Student: The target is a transcriptional regulator from Vibrionaceae.

Target sequence: MHCQKPLYQCFFKAQDRFQDKLTQGGFEPDVIQDYIHSTMNLSSFYEPGAMHENTLLCELFLRRLYFDMLDAIQDPVRSRIFRRVCLDSIHTPLLCLKRFYYHWDDGDIRFLQLQQQLQRIQAPLD

Starting nanobody sequence: QVQLVESGGGLVQAGGSLRLSCAASGSIRFDISMGWYRQAPGKQRELVATIADFDRIRYADSVKGRFTISRDNAKNTVYLQMNSLKPEDTAVYYCRHITLTPDGPYDYWGQGTQVTVSS

The two are predicted to dock like this:
């Protein structure tokens, strides 16, 4: 629980797999879920109220996941199936960010901005 | 294993301008936060400006409207444009990077660059 190295190792492996467009021609089924889960594990290590609380890092990792998925949805190099699964799964990091931002007075405004960015790209994937 | 290289300091007359830069090199996954601090003789080090992920920027009240922080992510470099300089801005300016490396996040400081504003 107090050792952060395994959390970072899992996160970097998952992030590298997610970002590697060359090996995803056939879409590996666990790439997106591993990135989401490793990010949630890493960010929760730092979340408000945790033993190792660091809200800057918690926010950073959740936002990095969200925007990586948002970029992937819009990326024509990615397969249609990969982009669709990202779109179907992006609610998970968005909900985590909602819970995070509602600790602050301006949290509803900051969350709304994230939600609006997703809404602007929810045109048909083609 | 990240090194910071500061440049751009020097002597300038009051009302003048300087641009500081600070480049990070080494095993970097990405920069979490970059910023500038300063320390005048006999005073504690104080925040000047920070820029965090997704371009979240904060300035000290004493420099708002005169200083502008910016970054070039491709070069892992942060800049501080200092306009309308005053003698009170005389200090050693330190860059700071909170950087994600393969071994985790670390807090790095530069060696400092002298800025001297003469009246």
């Amino acid at each position: 629980m107090h050792c952060q190295k395994p959390l970072y190792q899992c996160f970097f492996k998952a992030q590298d797999r997610f970002q590697d467009k060359l090996t995803q021609g056939g879409f590996e089924p666990d790439v997106i879920q591993d990135y989401i889960h490793s990010t949630m594990n890493l960010s929760s290590f730092y979340e408000p109220g945790a033993m190792h609380e660091n809200t800057l890092l918690c926010e950073l990792f959740l936002r990095r996941l969200y925007f990586d998925m948002l970029d992937a949805i819009q990326d024509p190099v990615r397969s249609r199936i990969f982009r669709r699964v990202c779109l179907d799964s992006i609610h998970t990091p968005l909900l985590c960010l909602k819970r995070f931002y509602y600790h602050w007075d301006d949290g509803d405004i900051r969350f709304l901005q994230l939600q609006q960015q997703l809404q602007r790209i929810q045109a048909p994937l083609d | 294993q990240v090194q910071l290289v500061e440049s751009g300091g020097g002597l300038v007359q009051a009302g003048g301008s300087l641009r500081l830069s600070c480049a990070a090199s080494g095993s970097i996954r990405f920069d979490i936060s970059m910023g500038w601090y300063r320390q005048a003789p006999g005073k504690q080090r104080e925040l000047v400006a920070t820029i965090a992920d997704f371009d979240r920027i904060r300035y000290a009240d004493s420099v708002k409207g005169r200083f502008t922080i910016s970054r070039d992510n491709a070069k892992n470099t942060v800049y501080l444009q200092m306009n309308s300089l005053k003698p009170e801005d005389t200090a050693v300016y330190y860059c700071r990077h909170i950087t994600l490396t393969p071994d985790g996040p670390y807090d790095y400081w530069g060696q400092g660059t002298q800025v001297t504003v003469s009246s």

Tutor: All structures and binding outcomes here are computed predictions, not laboratory measurements.

Student: Numbering sequentially along each chain, the binder's Asp53 in CDR2 rests against the target's Leu60. I'm tempted to drop Asp53→Val from the panel. Would I miss a better binder?

Tutor: Yes, keep it: predicted binding is far better, and this mutant becomes the incumbent, the design to build on and beat. Val53 contacts both Leu56 and Leu60 of the target, and binder Phe54 also reaches Leu56. These leucines probably prefer a hydrophobic neighbour to a carboxylate.

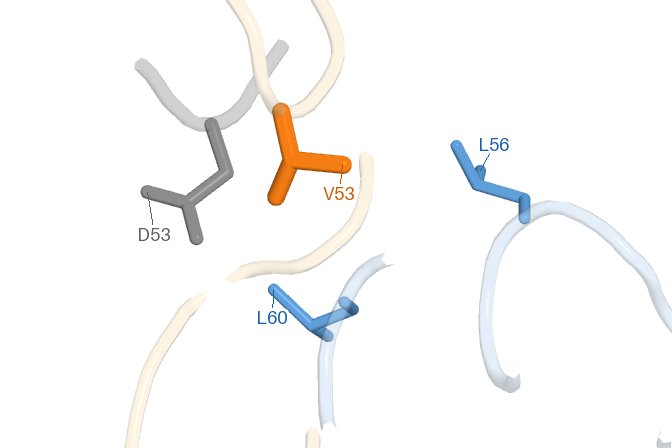
Asp53→Val beside Leu56 and Leu60, with the old side chain gray, the new one orange and target residues blue. Each close-up shows one of several predicted models, with close polar atoms joined by dashes; a bond that most other predictions lack is treated as absent in the text.

Student: Arg29 in CDR1 lies against target Phe12 and forms a salt bridge with Asp16, while binder Phe54 covers target Leu56, Glu59, Leu60 and Arg63. Is Arg29→Phe + Phe54→Asn tolerated without loss of affinity?

Tutor: No, predicted affinity falls sharply, and the mutant cannot be placed reliably on the target. Losing either the salt bridge or the ring at 54 could be responsible.

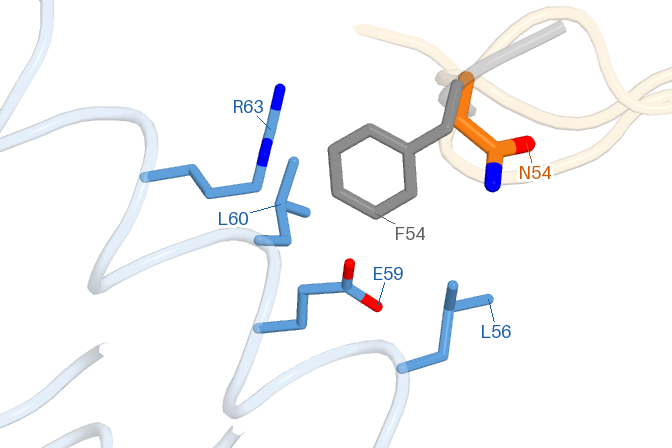
Phe54→Asn overlaid on the earlier design's pose, with target Leu56, Glu59, Leu60 and Arg63.

Student: In CDR3, Gly104 grazes target Tyr8 and Pro105 sits against it. Would you expect Gly104→Ser + Pro105→Glu to destabilise the complex?

Tutor: Yes, severely, according to the prediction. No dependable binding arrangement emerges. Glycine and proline may shape the loop facing Tyr8, though their effects aren't separated here.

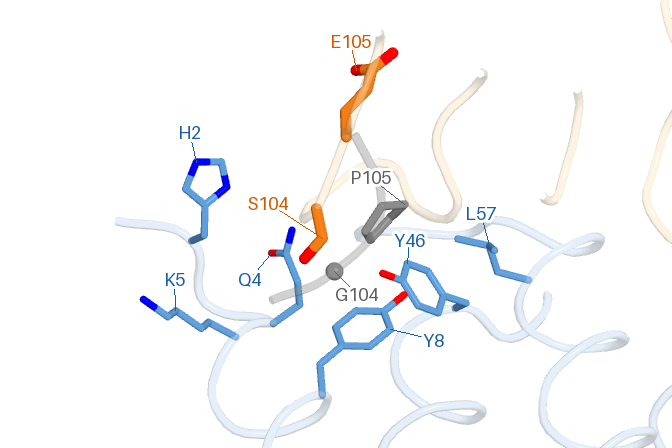
Gly104→Ser + Pro105→Glu overlaid on the earlier pose, near target Gln4, Lys5, Tyr8 and Leu57.

Student: Also in CDR3, Leu100 contacts target Tyr8, Phe12 and Phe61, while Pro102 skims Tyr8, Gln9 and Phe12. What does Leu100→Val + Pro102→Asp do to the strength of the complex?

Tutor: It strengthens the modelled complex, so both substitutions carry forward. Val100 keeps Tyr8 and Phe12, Asp102 remains peripheral, and binder Phe30 now meets target Phe61. The smaller valine may let the surfaces settle together, but neither substitution can take sole credit.

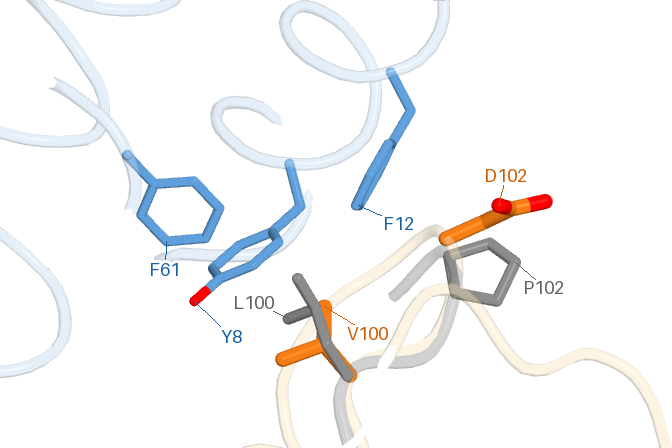
Leu100→Val + Pro102→Asp with target Tyr8, Phe12 and Phe61.

Student: Binder Phe54 still covers the target patch around Leu56 and Leu60, and Pro105 meets target Tyr8. Would skipping Phe54→Gln + Pro105→Ile mean missing a better binder?

Tutor: No, drop it; computed binding declines steeply. Gln54 only brushes Leu56 and Glu59. Ile105 trades Tyr8 for target Leu57 and a backbone hydrogen bond to Gln4, and binder Asp102 gains a backbone bond to Gln9. These apparently cannot replace the lost packing.

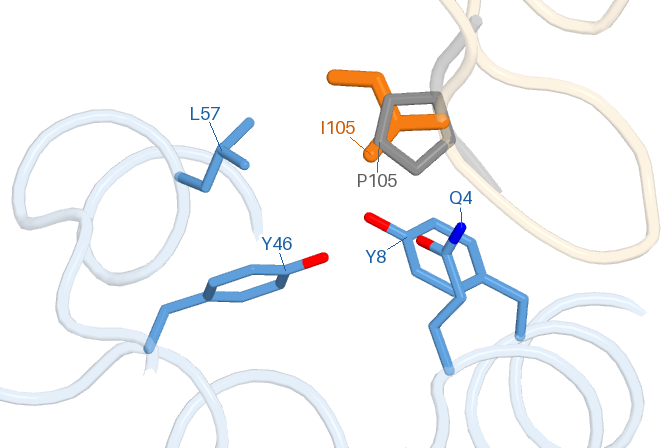
Pro105→Ile with target Gln4, Tyr8, Tyr46 and Leu57.

Student: On that same patch of Leu56, Glu59, Leu60 and Arg63, is the binder's Phe54→Ile tolerated?

Tutor: No, affinity is predicted to drop. Ile54 keeps the others but misses Arg63, and binder Val53 loses Leu56. Hydrophobicity alone seems insufficient; the ring's reach probably matters.

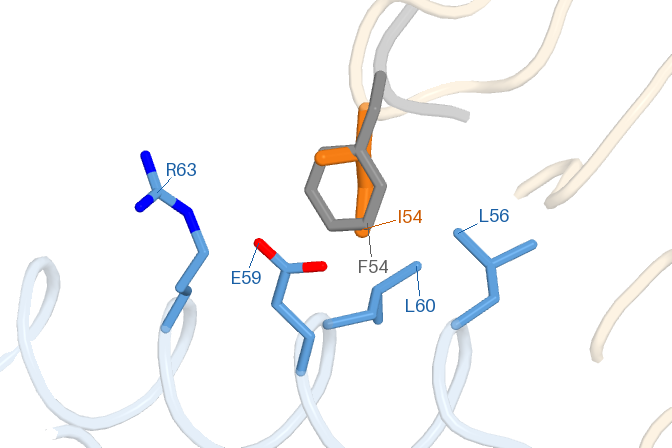
Phe54→Ile with target Leu56, Glu59, Leu60 and Arg63.

Student: Would Pro105→Phe alone, replacing the proline against target Tyr8, destabilise the complex?

Tutor: Yes, the complex is expected to be less stable. Like isoleucine, Phe105 leaves Tyr8 for target Leu57 and a backbone hydrogen bond to Gln4. That suggests proline's fit or rigidity is worth more than added bulk.

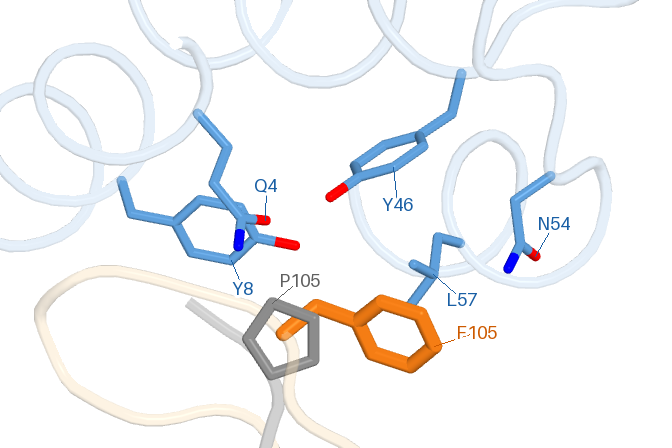
Pro105→Phe with target Gln4, Tyr8, Tyr46, Asn54 and Leu57.

Student: Phe30 in CDR1 contacts target Leu60, Phe61 and Arg64, and Asp103 in CDR3 forms a salt bridge with target Lys5. How does Phe30→Asp + Asp103→Gly affect the complex's strength?

Tutor: It weakens the predicted complex. Asp30 keeps Leu60 and pairs with Arg64 but loses Phe61, while Gly103 gives up Lys5 and only grazes Tyr8. Binder Val53 also loses Leu60. The new salt bridge may not repay the lost one and the cost of charge beside a leucine.

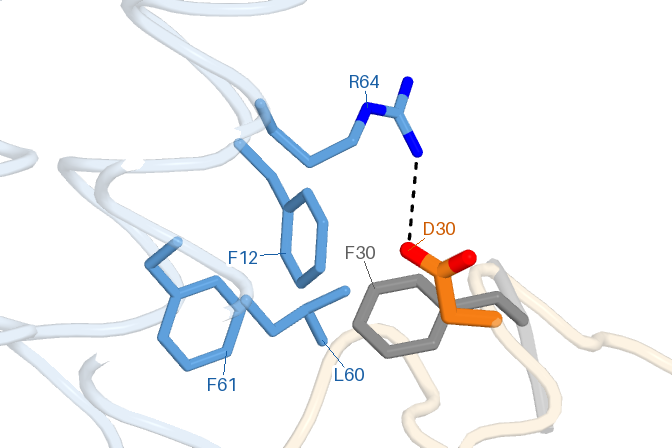
Phe30→Asp with target Phe12, Leu60, Phe61 and Arg64.

Student: Arg29→Lys retains the binder's positive charge by target Phe12 and Asp16. If I leave it out, do I overlook a better binder?

Tutor: No, modelled binding declines. Lys29 still touches Phe12, but the Asp16 salt bridge disappears. Arginine's longer reach and broad charged tip probably let it serve both partners.

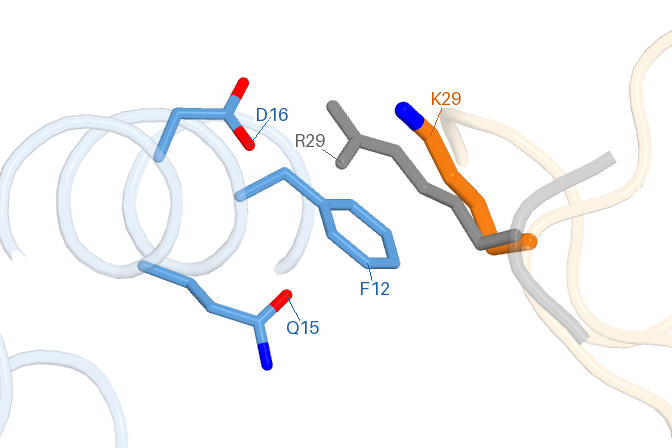
Arg29→Lys with target Phe12, Gln15 and Asp16.

Student: With binder Phe54 on the target's leucine patch and Gly104 just brushing target Tyr8, is Phe54→Asn + Gly104→Asn tolerated?

Tutor: No, the predicted loss of affinity is large, with no trustworthy placement to inspect. Asparagine probably cannot replace the ring's packing, and a side chain at 104 may also strain the loop.

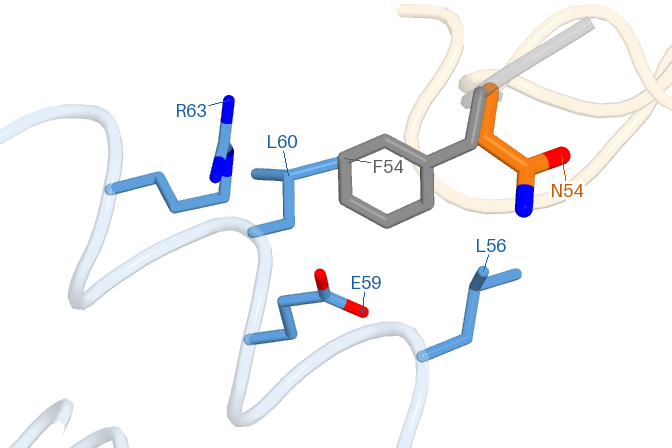
Phe54→Asn superimposed on the earlier pose, beside target Leu56, Glu59, Leu60 and Arg63.

Student: Near Phe54 on that patch, the binder's Arg56 lightly touches the target's Leu56. Would you expect Phe54→Pro + Arg56→Leu to destabilise the complex?

Tutor: Yes, its computed stability falls. Neither new residue holds a consistent contact with the target, so the likely cost is CDR2's reduced grip on the patch.

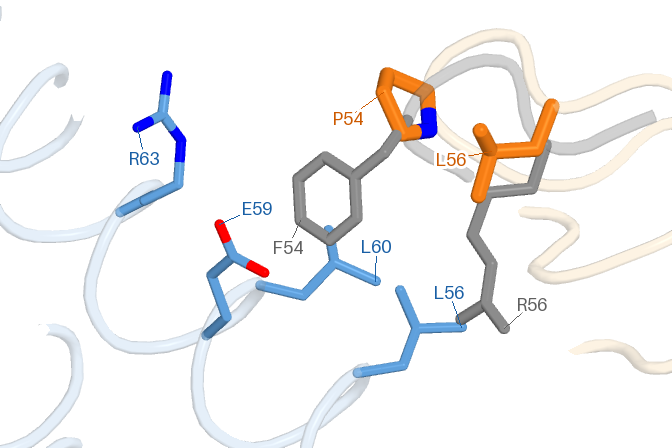
Phe54→Pro + Arg56→Leu with target Leu56, Glu59, Leu60 and Arg63.

Student: What does Phe30→Ile do to binding strength, given that the ring contacts target Leu60, Phe61 and Arg64?

Tutor: Nothing notable is predicted, so the incumbent keeps Phe30. Ile30 holds Leu60 and Arg64 without Phe61. A nonaromatic hydrophobic side chain seems adequate here.

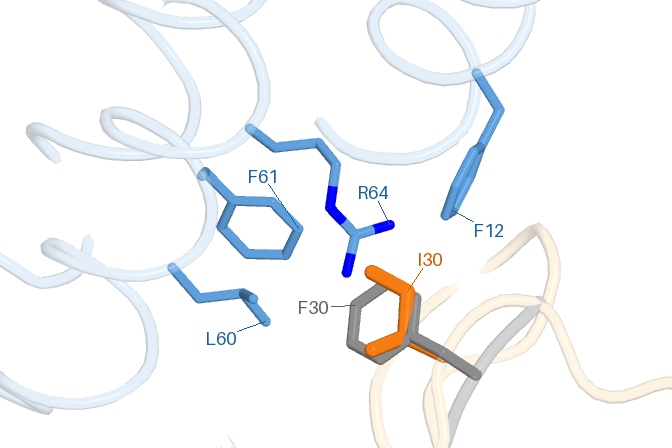
Phe30→Ile with target Phe12, Leu60, Phe61 and Arg64.

Student: Binder Val100 nestles against target Tyr8 and Phe12, while Asp102 skims those and Gln9. Would dropping Val100→Lys + Asp102→Glu cost me a better binder?

Tutor: No, predicted binding is far worse, and the mutant finds no convincing position. A long, charged lysine plausibly fits poorly against those aromatic rings, though the glutamate may contribute.

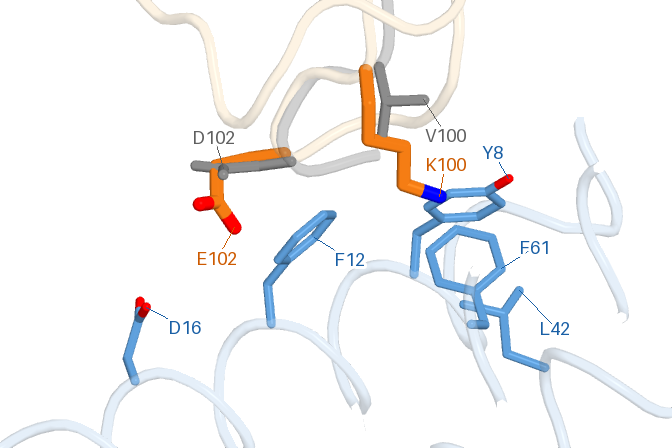
Val100→Lys + Asp102→Glu overlaid on the earlier pose, near target Tyr8, Phe12, Asp16 and Phe61.

Student: Is Phe54→Lys + Pro105→Arg tolerated where the binder meets the target's leucine patch and Tyr8, respectively?

Tutor: No, expected affinity drops greatly, and the binding geometry is too uncertain to assign contacts. Both substitutions put flexible, charged chains where rings sat, which probably disrupts packing.

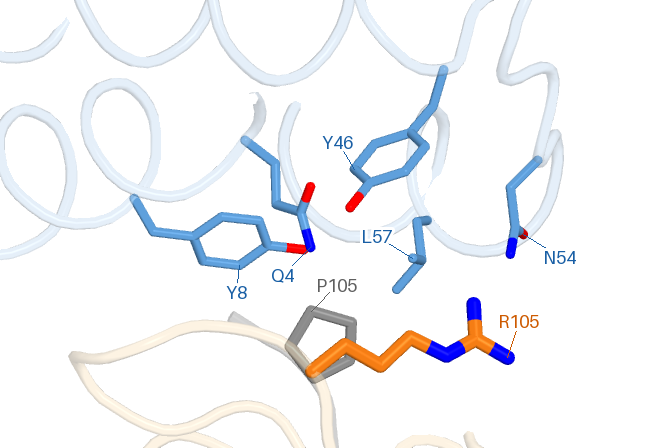
Pro105→Arg superimposed on the earlier pose, near target Gln4, Tyr8, Tyr46 and Leu57.

Student: Ile32 in CDR1 leans on target Leu57, while Tyr106 in CDR3 has no persistent target contact. What does Ile32→Tyr + Tyr106→Phe do to the complex's strength?

Tutor: It is predicted to strengthen it, and this mutant becomes the incumbent. Tyr32 retains Leu57 and adds a hydrogen bond to target Asn54, while binder Asp103 gains one to Gln9. Phe106 still has no lasting contact. Tyr32 looks the likelier contributor, but no mutant isolates it.

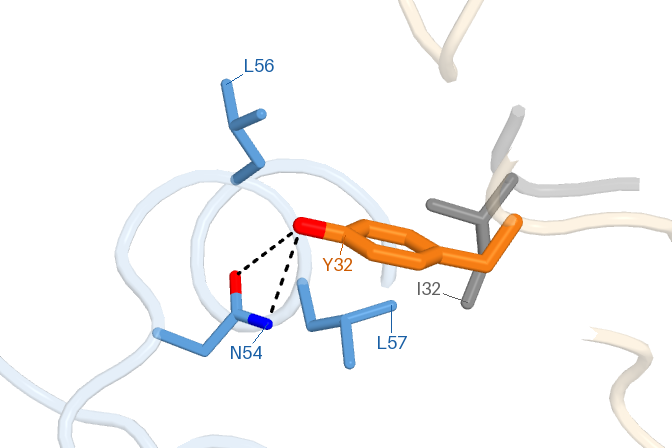
Ile32→Tyr with target Asn54, Leu56 and Leu57.

Student: Binder Asp102 only grazes target Lys5, Tyr8, Gln9 and Phe12, and Gly104 brushes Tyr8. Would Asp102→Gly + Gly104→Lys destabilise the complex?

Tutor: Yes, the prediction is much poorer, with no reliable bound arrangement. Such light contacts don't explain that; an altered CDR3 shape might.

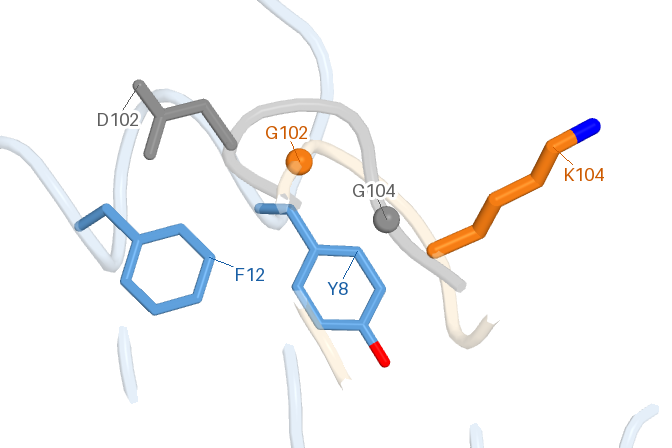
Asp102→Gly + Gly104→Lys with target Tyr8 and Phe12.

Student: Which design comes out best overall?

Tutor: The one carrying Ile32→Tyr + Asp53→Val + Leu100→Val + Pro102→Asp + Tyr106→Phe. It is predicted to bind far better than the starting nanobody, with a confidently modelled interface.

Final sequence: QVQLVESGGGLVQAGGSLRLSCAASGSIRFDYSMGWYRQAPGKQRELVATIAVFDRIRYADSVKGRFTISRDNAKNTVYLQMNSLKPEDTAVYYCRHITVTDDGPFDYWGQGTQVTVSS

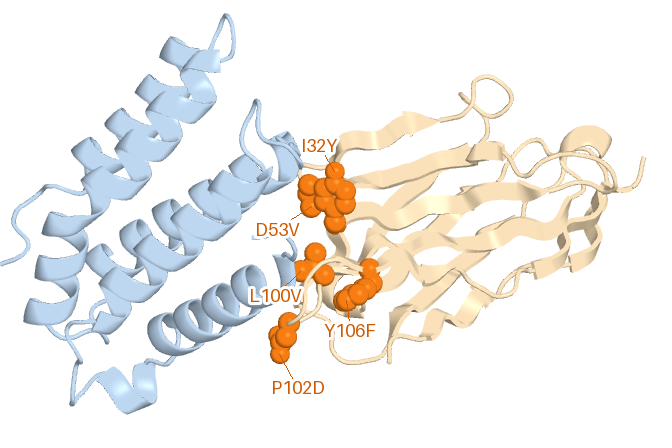
The final complex, with the target pale blue, the binder pale orange and side chains that differ from the start as orange spheres.

Student: So what does this target want from a binder?

Tutor: The predictions favor hydrophobic packing on two helical patches. Around target Leu56 and Leu60, they favor valine over aspartate at binder position 53, phenylalanine at 54, and a hydrophobic residue at 30, either phenylalanine or isoleucine. Around target Tyr8 and Phe12, they favor the binder's compact Val100, tested together with Asp102, and Pro105 against Tyr8.

The favored design adds polar links from binder Arg29 to target Asp16, Tyr32 to Asn54, and Asp103 to Gln9. The predictions argue against lysine at 29, isoleucine at 54 and phenylalanine at 105. They also discourage polar or charged residues at the packing positions and replacing Gly104, though that evidence comes mostly from paired substitutions.